Mutations in a nanobody modelled against UPF0102 protein COW52_04010

Target, the bacterial UPF0102 protein COW52_04010: MHNLILGKIGERKAIRYLRKHGYVILTTNYRTPLGEIDIIAREENTLVFIEVKTRSNDGYGLPQEAVDRRKQHRLIRMAHAFLNDRGDQGMTCRFDVVAVLIGAAGRTREIELIRDAFVESSE

Starting nanobody, numbered sequentially: QVQLQESGGGLVQAGGSLRLSCAAAGRISSIISMGWFRQAPGKEREFVGTMLWRYGDTYYADSVKGRFIISRDNAKNTVYLQMNSLKPEDTAVYYCAAARGIGRARRLPDYWGQGTQVTVSS

Predicted structure:
């Protein structure tokens, strides 16, 4: 029950953090047939697709930043669908992760931005 | 480090069909997508369509949707462009292209073929 609300709180905090650090938010919760992209933003001349990971346990610290291989592939496909839909051709793209640790009463305990968390190409 | 070789161009009547092929060689494991661009005389090169190499997803320019179909033969590292219901405005040099990143697939691919001429007569 708390986790659904926590996810939304984490996303809002991630958006605020990203804006503070020079990102321009383009859209959130972009829906594709394969799922949703949490945040799509621009940092200077780079289009950035962002996964938000949220956790709410004081004893455990930040969520693991790693995005498993299946999720990576799905994110790549969803990003391409976005580019096809919106016409952002030729732009440099990047995948970032924002890890958010939420404490009591929804207070932010810690936020970590992991730039370039994984690359598109794989063997 | 990736070489692309097109074939299959030629002269065809309006309403007809033609299939282009593009064989890839070299370090193809680095490629995210393969696709097609075209350039008509006096015009800028324009995107036609692309396929995400690993996943098979295809995306097309609006001007060719429903008429052109991209497919592949993984065993031969070859992508095809089946062009149906051809119109005189489809006349162009068609280029095979490959990209190492999704943001480059539609405008700034990393590798290009030499081009093959397609002429559609009325």
């Amino acid at each position: 029950m708390h986790n659904l609300i926590l996810g939304k709180i984490g996303e809002r905090k991630a958006i605020r953090y990203l804006r503070k650090h020079g990102y321009v938010i383009l859209t959130t919760n972009y829906r594709t047939p394969l799922g949703e992209i949490d945040i799509i933003a621009r940092e200077e001349n780079t289009l950035v697709f962002i996964e938000v990971k949220t956790r709410s346990n004081d004893g455990y610290g930040l969520p693991q930043e790693a995005v498993d291989r299946r999720k990576q592939h799905r994110l790549i496909r969803m990003a391409h669908a976005f580019l096809n839909d919106r016409g952002d051709q030729g732009m440099t793209c990047r995948f970032d992760v924002v890890a958010v640790l939420i404490g009591a009463a929804g207070r932010t305990r810690e936020i970590e931005l992991i730039r370039d968390a994984f690359v598109e190409s794989s063997e | 480090q990736v070489q692309l070789q097109e074939s299959g161009g030629g002269l065809v009547q309006a309403g007809g069909s033609l299939r282009l092929s593009c064989a890839a060689a070299g370090r193809i494991s680095s490629i995210i997508s393969m696709g097609w661009f075209r350039q008509a005389p006096g015009k800028e090169r324009e995107f036609v369509g692309t396929m995400l190499w690993r996943y098979g997803d295809t995306y097309y320019a609006d001007s060719v949707k429903g008429r052109f179909i991209i497919s592949r033969d993984n065993a031969k590292n070859t992508v095809y462009l089946q062009m149906n219901s051809l119109k005189p405005e489809d006349t162009a040099v068609y280029y095979c292209a490959a990209a190492r990143g999704i943001g480059r697939a539609r405008r700034l691919p990393d590798y290009w073929g030499q081009g093959t001429q397609v002429t559609v007569s009325s």

All structures and outcomes described here were computed, and none was measured.

Design 1 introduced G101H and R104Y into the starting nanobody, the initial working design, and predicted affinity fell sharply. In CDR3, G101 had only grazed target E120, and R104 target G90. The variant could not be placed reliably, and such marginal contacts did not explain the loss.

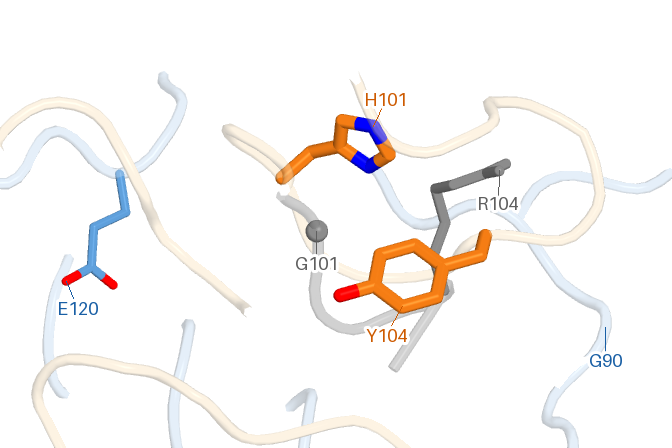
G101H and R104Y near target G90 and E120, with old side chains gray, new ones orange and target residues blue. Dashes in these pictures mark polar contacts in a single prediction; the text counts only contacts that most of the models share.

Design 2 combined S33I, L52Y and R104Y, and the modelled interaction lost much of its strength. L52 in CDR2 had rested against the target's helical residues R77 and H80, while S33 in CDR1 lacked a steady contact. All three replacements were bulky, but the uncertain structure identified no culprit.

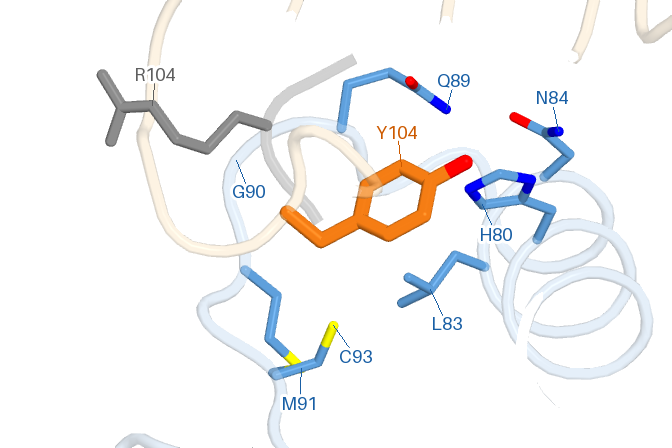
R104Y with target Q89, G90 and M91.

Design 3, with Y55D, Y59R and G103S, made for a far worse predicted binder with no dependable placement. Y55 had covered target H73 and R77, Y59 had covered target H80, A81 and N84, and G103 had hydrogen-bonded to target G90, backbone to backbone. Exchanging both rings for charged groups plausibly removed packing along the helix.

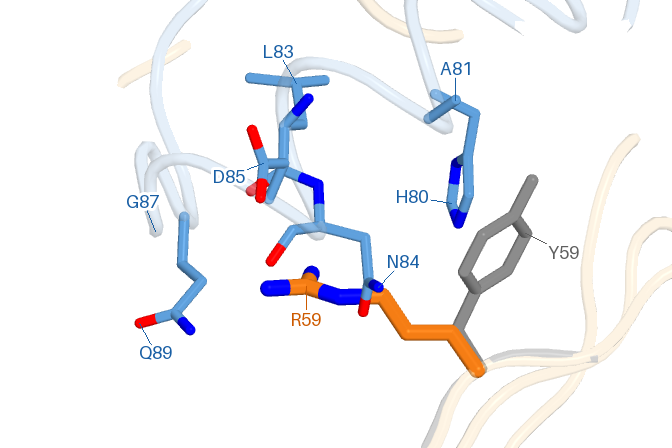
Y59R overlaid on the earlier pose, with target H80, A81 and N84.

For design 4, carrying Y55L, Y59R and R107K, computed affinity dropped steeply. R107 had lain against target Q89, and the new contacts were unresolved. Leucine retained hydrophobic character at binder position 55, but both tyrosines were again missing, suggesting that at least one mattered.

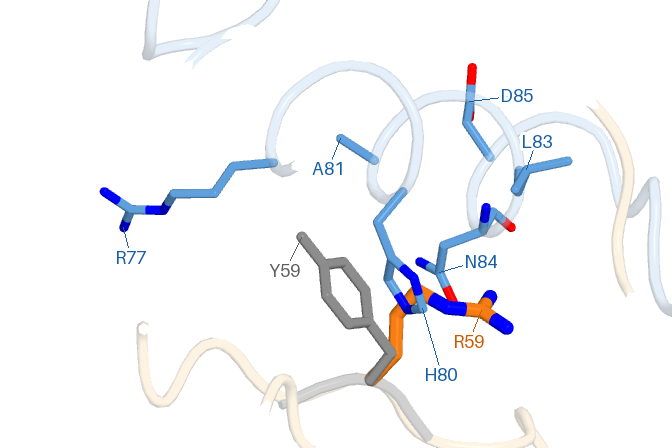
Y59R overlaid on the earlier pose, with target R77, H80 and N84.

With R104Y and A105V, design 5 formed a weaker predicted interaction than the working design. A105 had merely brushed target H80, and no clear arrangement emerged afterwards. The contacts offered no explanation, although R104Y had now recurred in several losses.

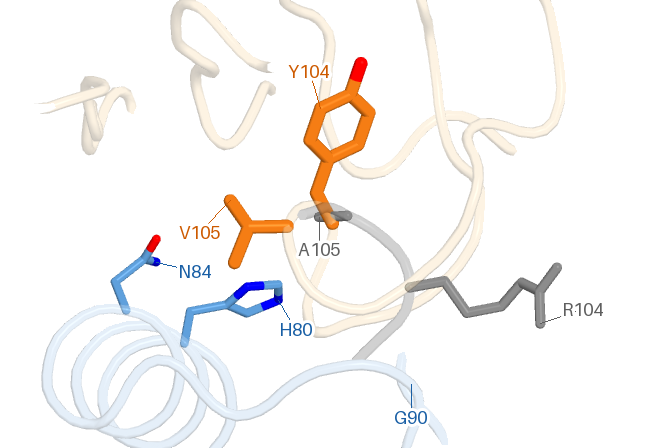
R104Y and A105V with target H80, N84 and G90.

In design 6, I32T, G103E and R106L gave a much poorer modelled binder that could not be positioned confidently. I32 had packed against E120 and S121 in the target's tail, and R106 had packed against and hydrogen-bonded to target N84. Threonine offered less hydrophobic surface and leucine no side-chain hydrogen bond, so either could have contributed, as could replacing the flexible G103.

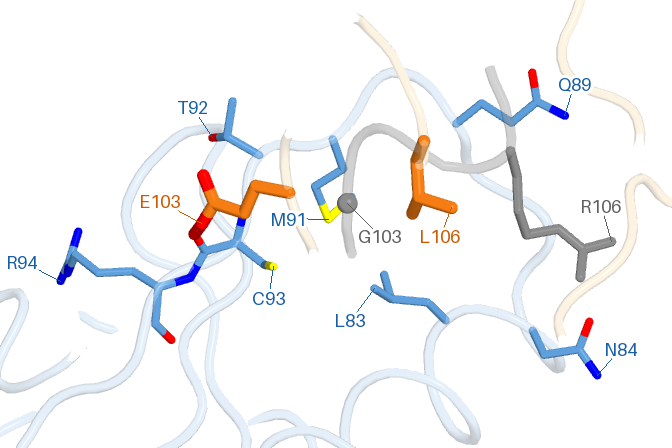
G103E and R106L with target N84, T92 and C93.

Design 7 paired G101H with G103S, and predicted affinity rose. H101 still only grazed target E120, whereas S103 traded glycine's backbone bond with target G90 for packing against target T92 and C93. Binder Y55 gained a hydrogen bond to target H73, R107 exchanged target Q89 for a salt bridge with target D88, and I32 lost target S121. A slight reseating of CDR3 may have helped, though neither mutation was isolated. This became the working design.

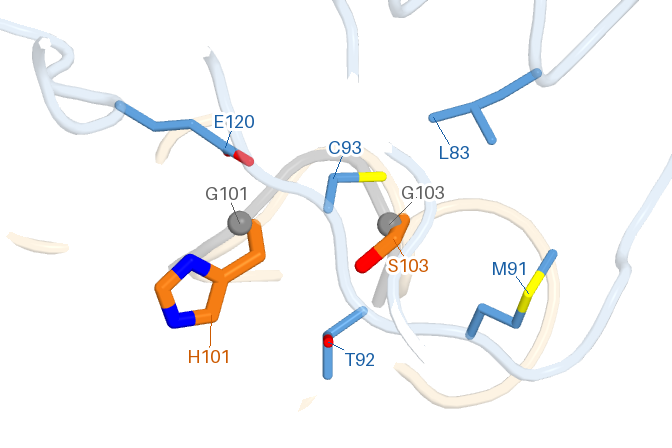
G101H and G103S with target T92, C93 and E120.

Design 8 added L52N and I102T, and the computed interaction weakened greatly, leaving no trustworthy pose. I102 had nestled against target A79, H80, L83 and E120, its backbone hydrogen-bonded to E120. With L52 also facing the helix, making both residues polar probably sacrificed hydrophobic packing.

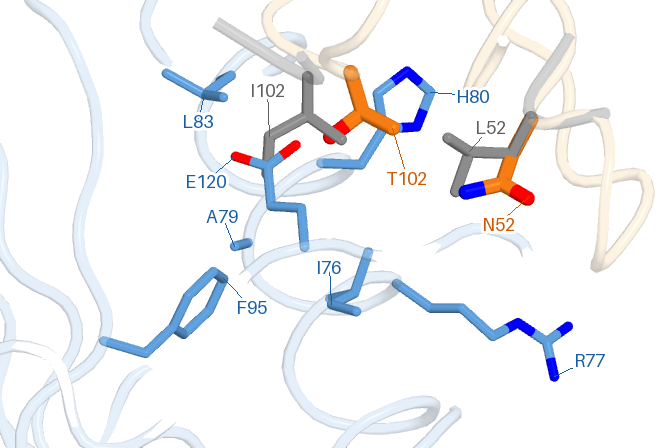
L52N and I102T overlaid on the earlier pose, with target R77, A79, H80 and L83.

Design 9, with L52Y and R104Y, was predicted to be a far worse binder. L52 had packed against target R77 and H80, while R104 no longer had a steady contact. The variant's placement was uncertain, so the effects of the two tyrosines could not be separated.

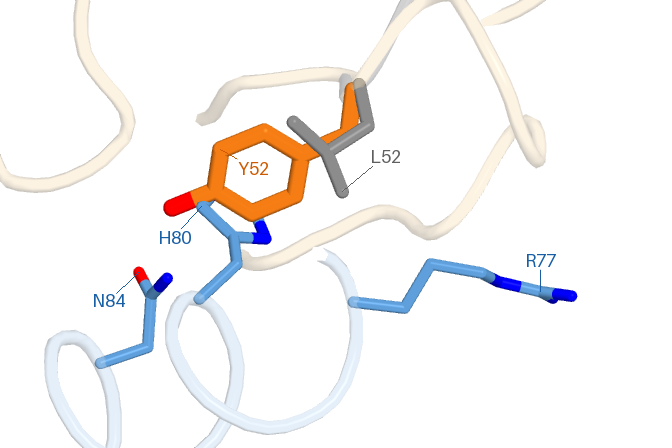
L52Y overlaid on the earlier pose, with target R77, H80 and N84.

For design 10, bearing I32L, S33I and L52Y, expected affinity increased. L32 extended from target E120 to S121 and S122, I33 reached target H80, and Y52 added target I76 to R77 and H80. Broader packing apparently outweighed the packing lost between binder R54, I102 and S103 and target H73, E120 and T92, respectively. S33I and L52Y were thus tolerated here, casting suspicion on R104Y in designs 2 and 9. All three mutations entered the working design.

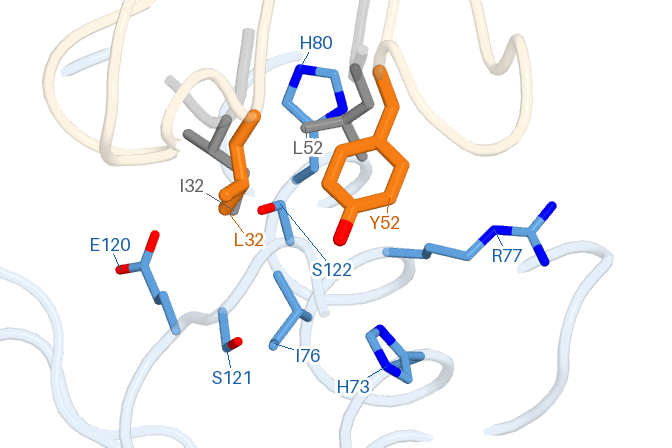
I32L and L52Y with target I76, R77, H80 and E120 to S122.

Design 11 introduced A99K and A105V, and the modelled interaction lost considerable strength. Neither CDR3 alanine had touched the target steadily, and no reliable complex resulted. Larger side chains may have disturbed the loop's shape, but the contacts could not establish this.

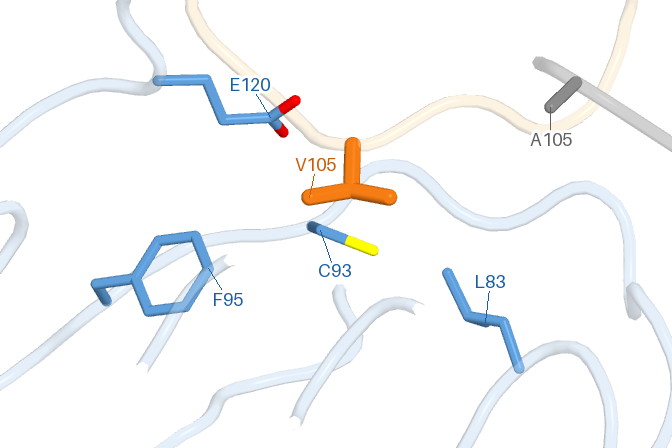
A105V overlaid on the earlier pose, with target L83, C93 and F95.

In design 12, R54K and S103E made for a better predicted binder. K54 kept arginine's hydrogen bond to the backbone of target S122 but lost that to E123. E103 retained packing against target C93, regained T92 and hydrogen-bonded to the C93 backbone. Anchoring to this strand may have offset the like charge of nearby target E120, although the two mutations were not tested separately. Both joined the working design.

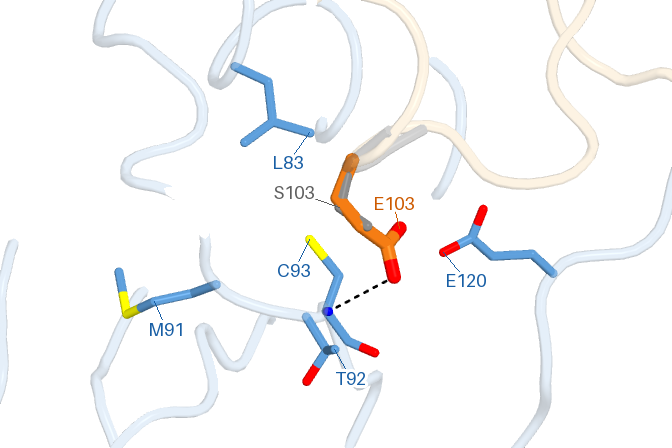
S103E with target T92, C93 and E120.

For design 13, with K54R, R104Y and P109A, predicted affinity declined sharply. R54 kept the bond to target S122 and added one to target H73, and H101 gained one to target E120, but E103 lost its bond to the backbone of target C93. Binder positions 104 and 109 had no steady contact before or after, so an indirect effect on CDR3 shape was plausible.

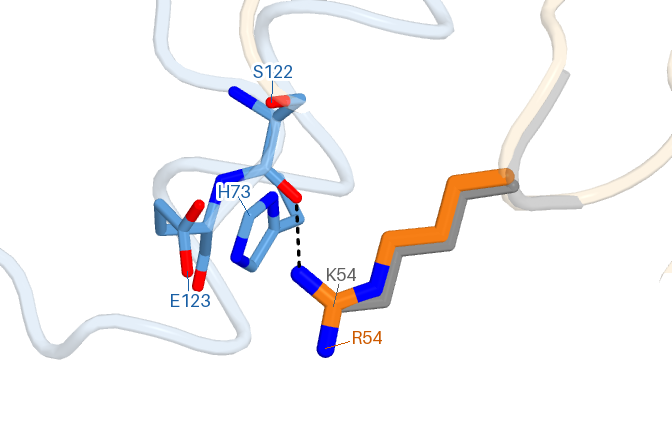
K54R with target H73, S122 and E123.

Design 14 combined Y55D and E103V, and the computed interaction became far weaker, with no settled pose. Aspartate lacked the ring that had spanned target H73 and R77, and valine's side chain could not hydrogen-bond to target C93. Removing a charge near target E120 evidently did not compensate.

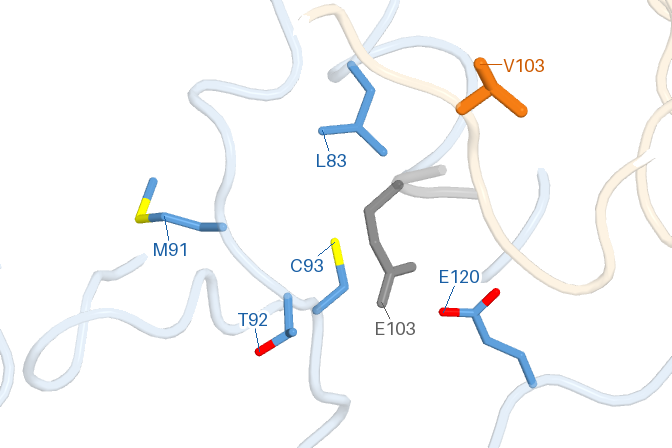
E103V overlaid on the earlier pose, with target T92, C93 and E120.

Design 15, carrying L32S, K54R and E103S, gave a much worse modelled binder of uncertain placement. The last two mutations undid the gain of design 12 but restored previously tolerated residues. Replacing L32, which had packed against target E120 and S122, with a small polar serine probably added to the loss.

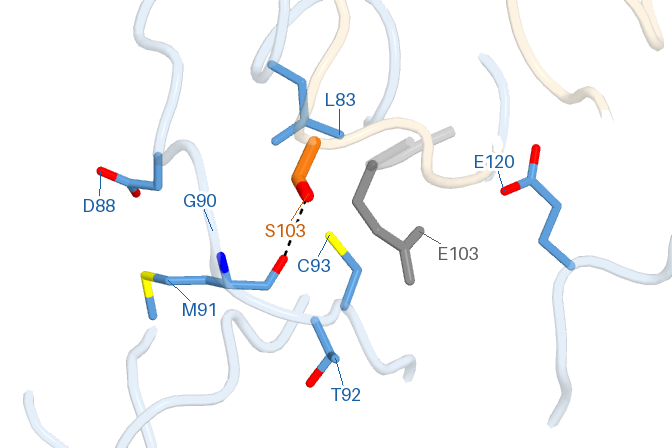
E103S with target T92, C93 and E120.

For design 16, with L32P, Y55S and R100P, expected affinity fell steeply and the contacts were unresolved. R100 had only skimmed target E120, but L32 and Y55 had packed against the target's tail and helix, respectively. Shorter side chains likely surrendered that packing, and the prolines may have distorted CDR1 and CDR3.

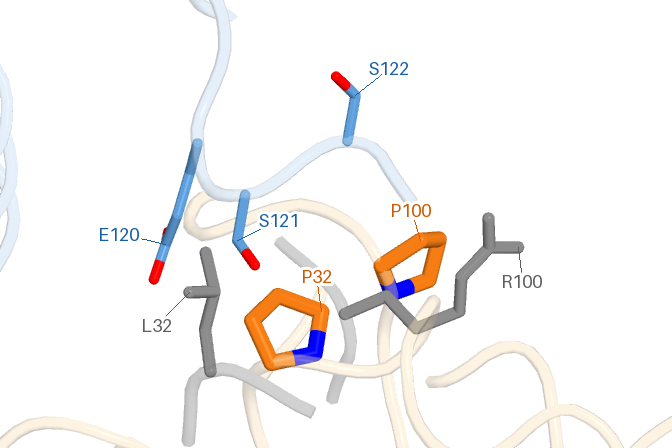
L32P and R100P with target E120, S121 and S122.

Design 12 was the best overall, carrying I32L, S33I, L52Y, R54K, G101H and G103E relative to the start. It was predicted to bind far better than the starting nanobody, with moderate confidence in its interface.

Final sequence: QVQLQESGGGLVQAGGSLRLSCAAAGRISSILIMGWFRQAPGKEREFVGTMYWKYGDTYYADSVKGRFIISRDNAKNTVYLQMNSLKPEDTAVYYCAAARHIERARRLPDYWGQGTQVTVSS

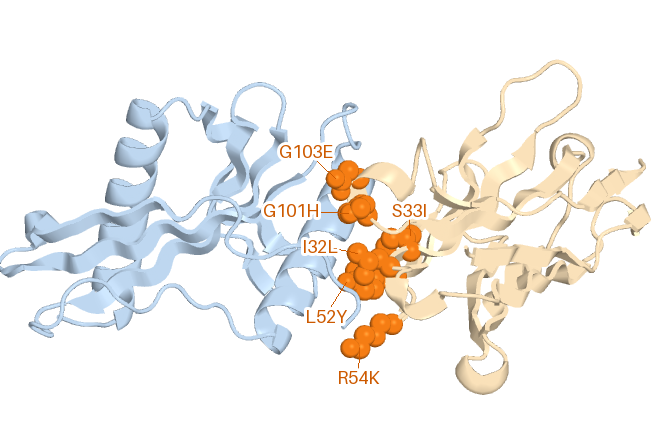
The final complex, with the target pale blue, the binder pale orange and side chains differing from the start as orange spheres.

Overall, the predictions favored broad hydrophobic and aromatic coverage of the target's helical face from H73 to N84, supplied by binder I33, Y52, Y55, Y59 and I102. Polar contacts complemented it: binder Y55 with target H73, D57 in a salt bridge with target R77, and R106 with target N84. At the target's tail, they favored an aliphatic residue at binder position 32, a hydrogen-bond donor such as lysine at 54, and backbone bonds from binder S29 and I102 to target S122 and E120. At the edge of the target strand, they favored a side chain at binder position 103, such as glutamate, able to pack against and hydrogen-bond to C93.

The predictions disfavored designs that placed small or polar residues at binder positions 32, 52 or 102, replaced Y55, Y59 or R106, introduced loop prolines, or carried R104Y or A105V. Because mutations always came in groups, these cautions apply more firmly to the combinations than to any single change.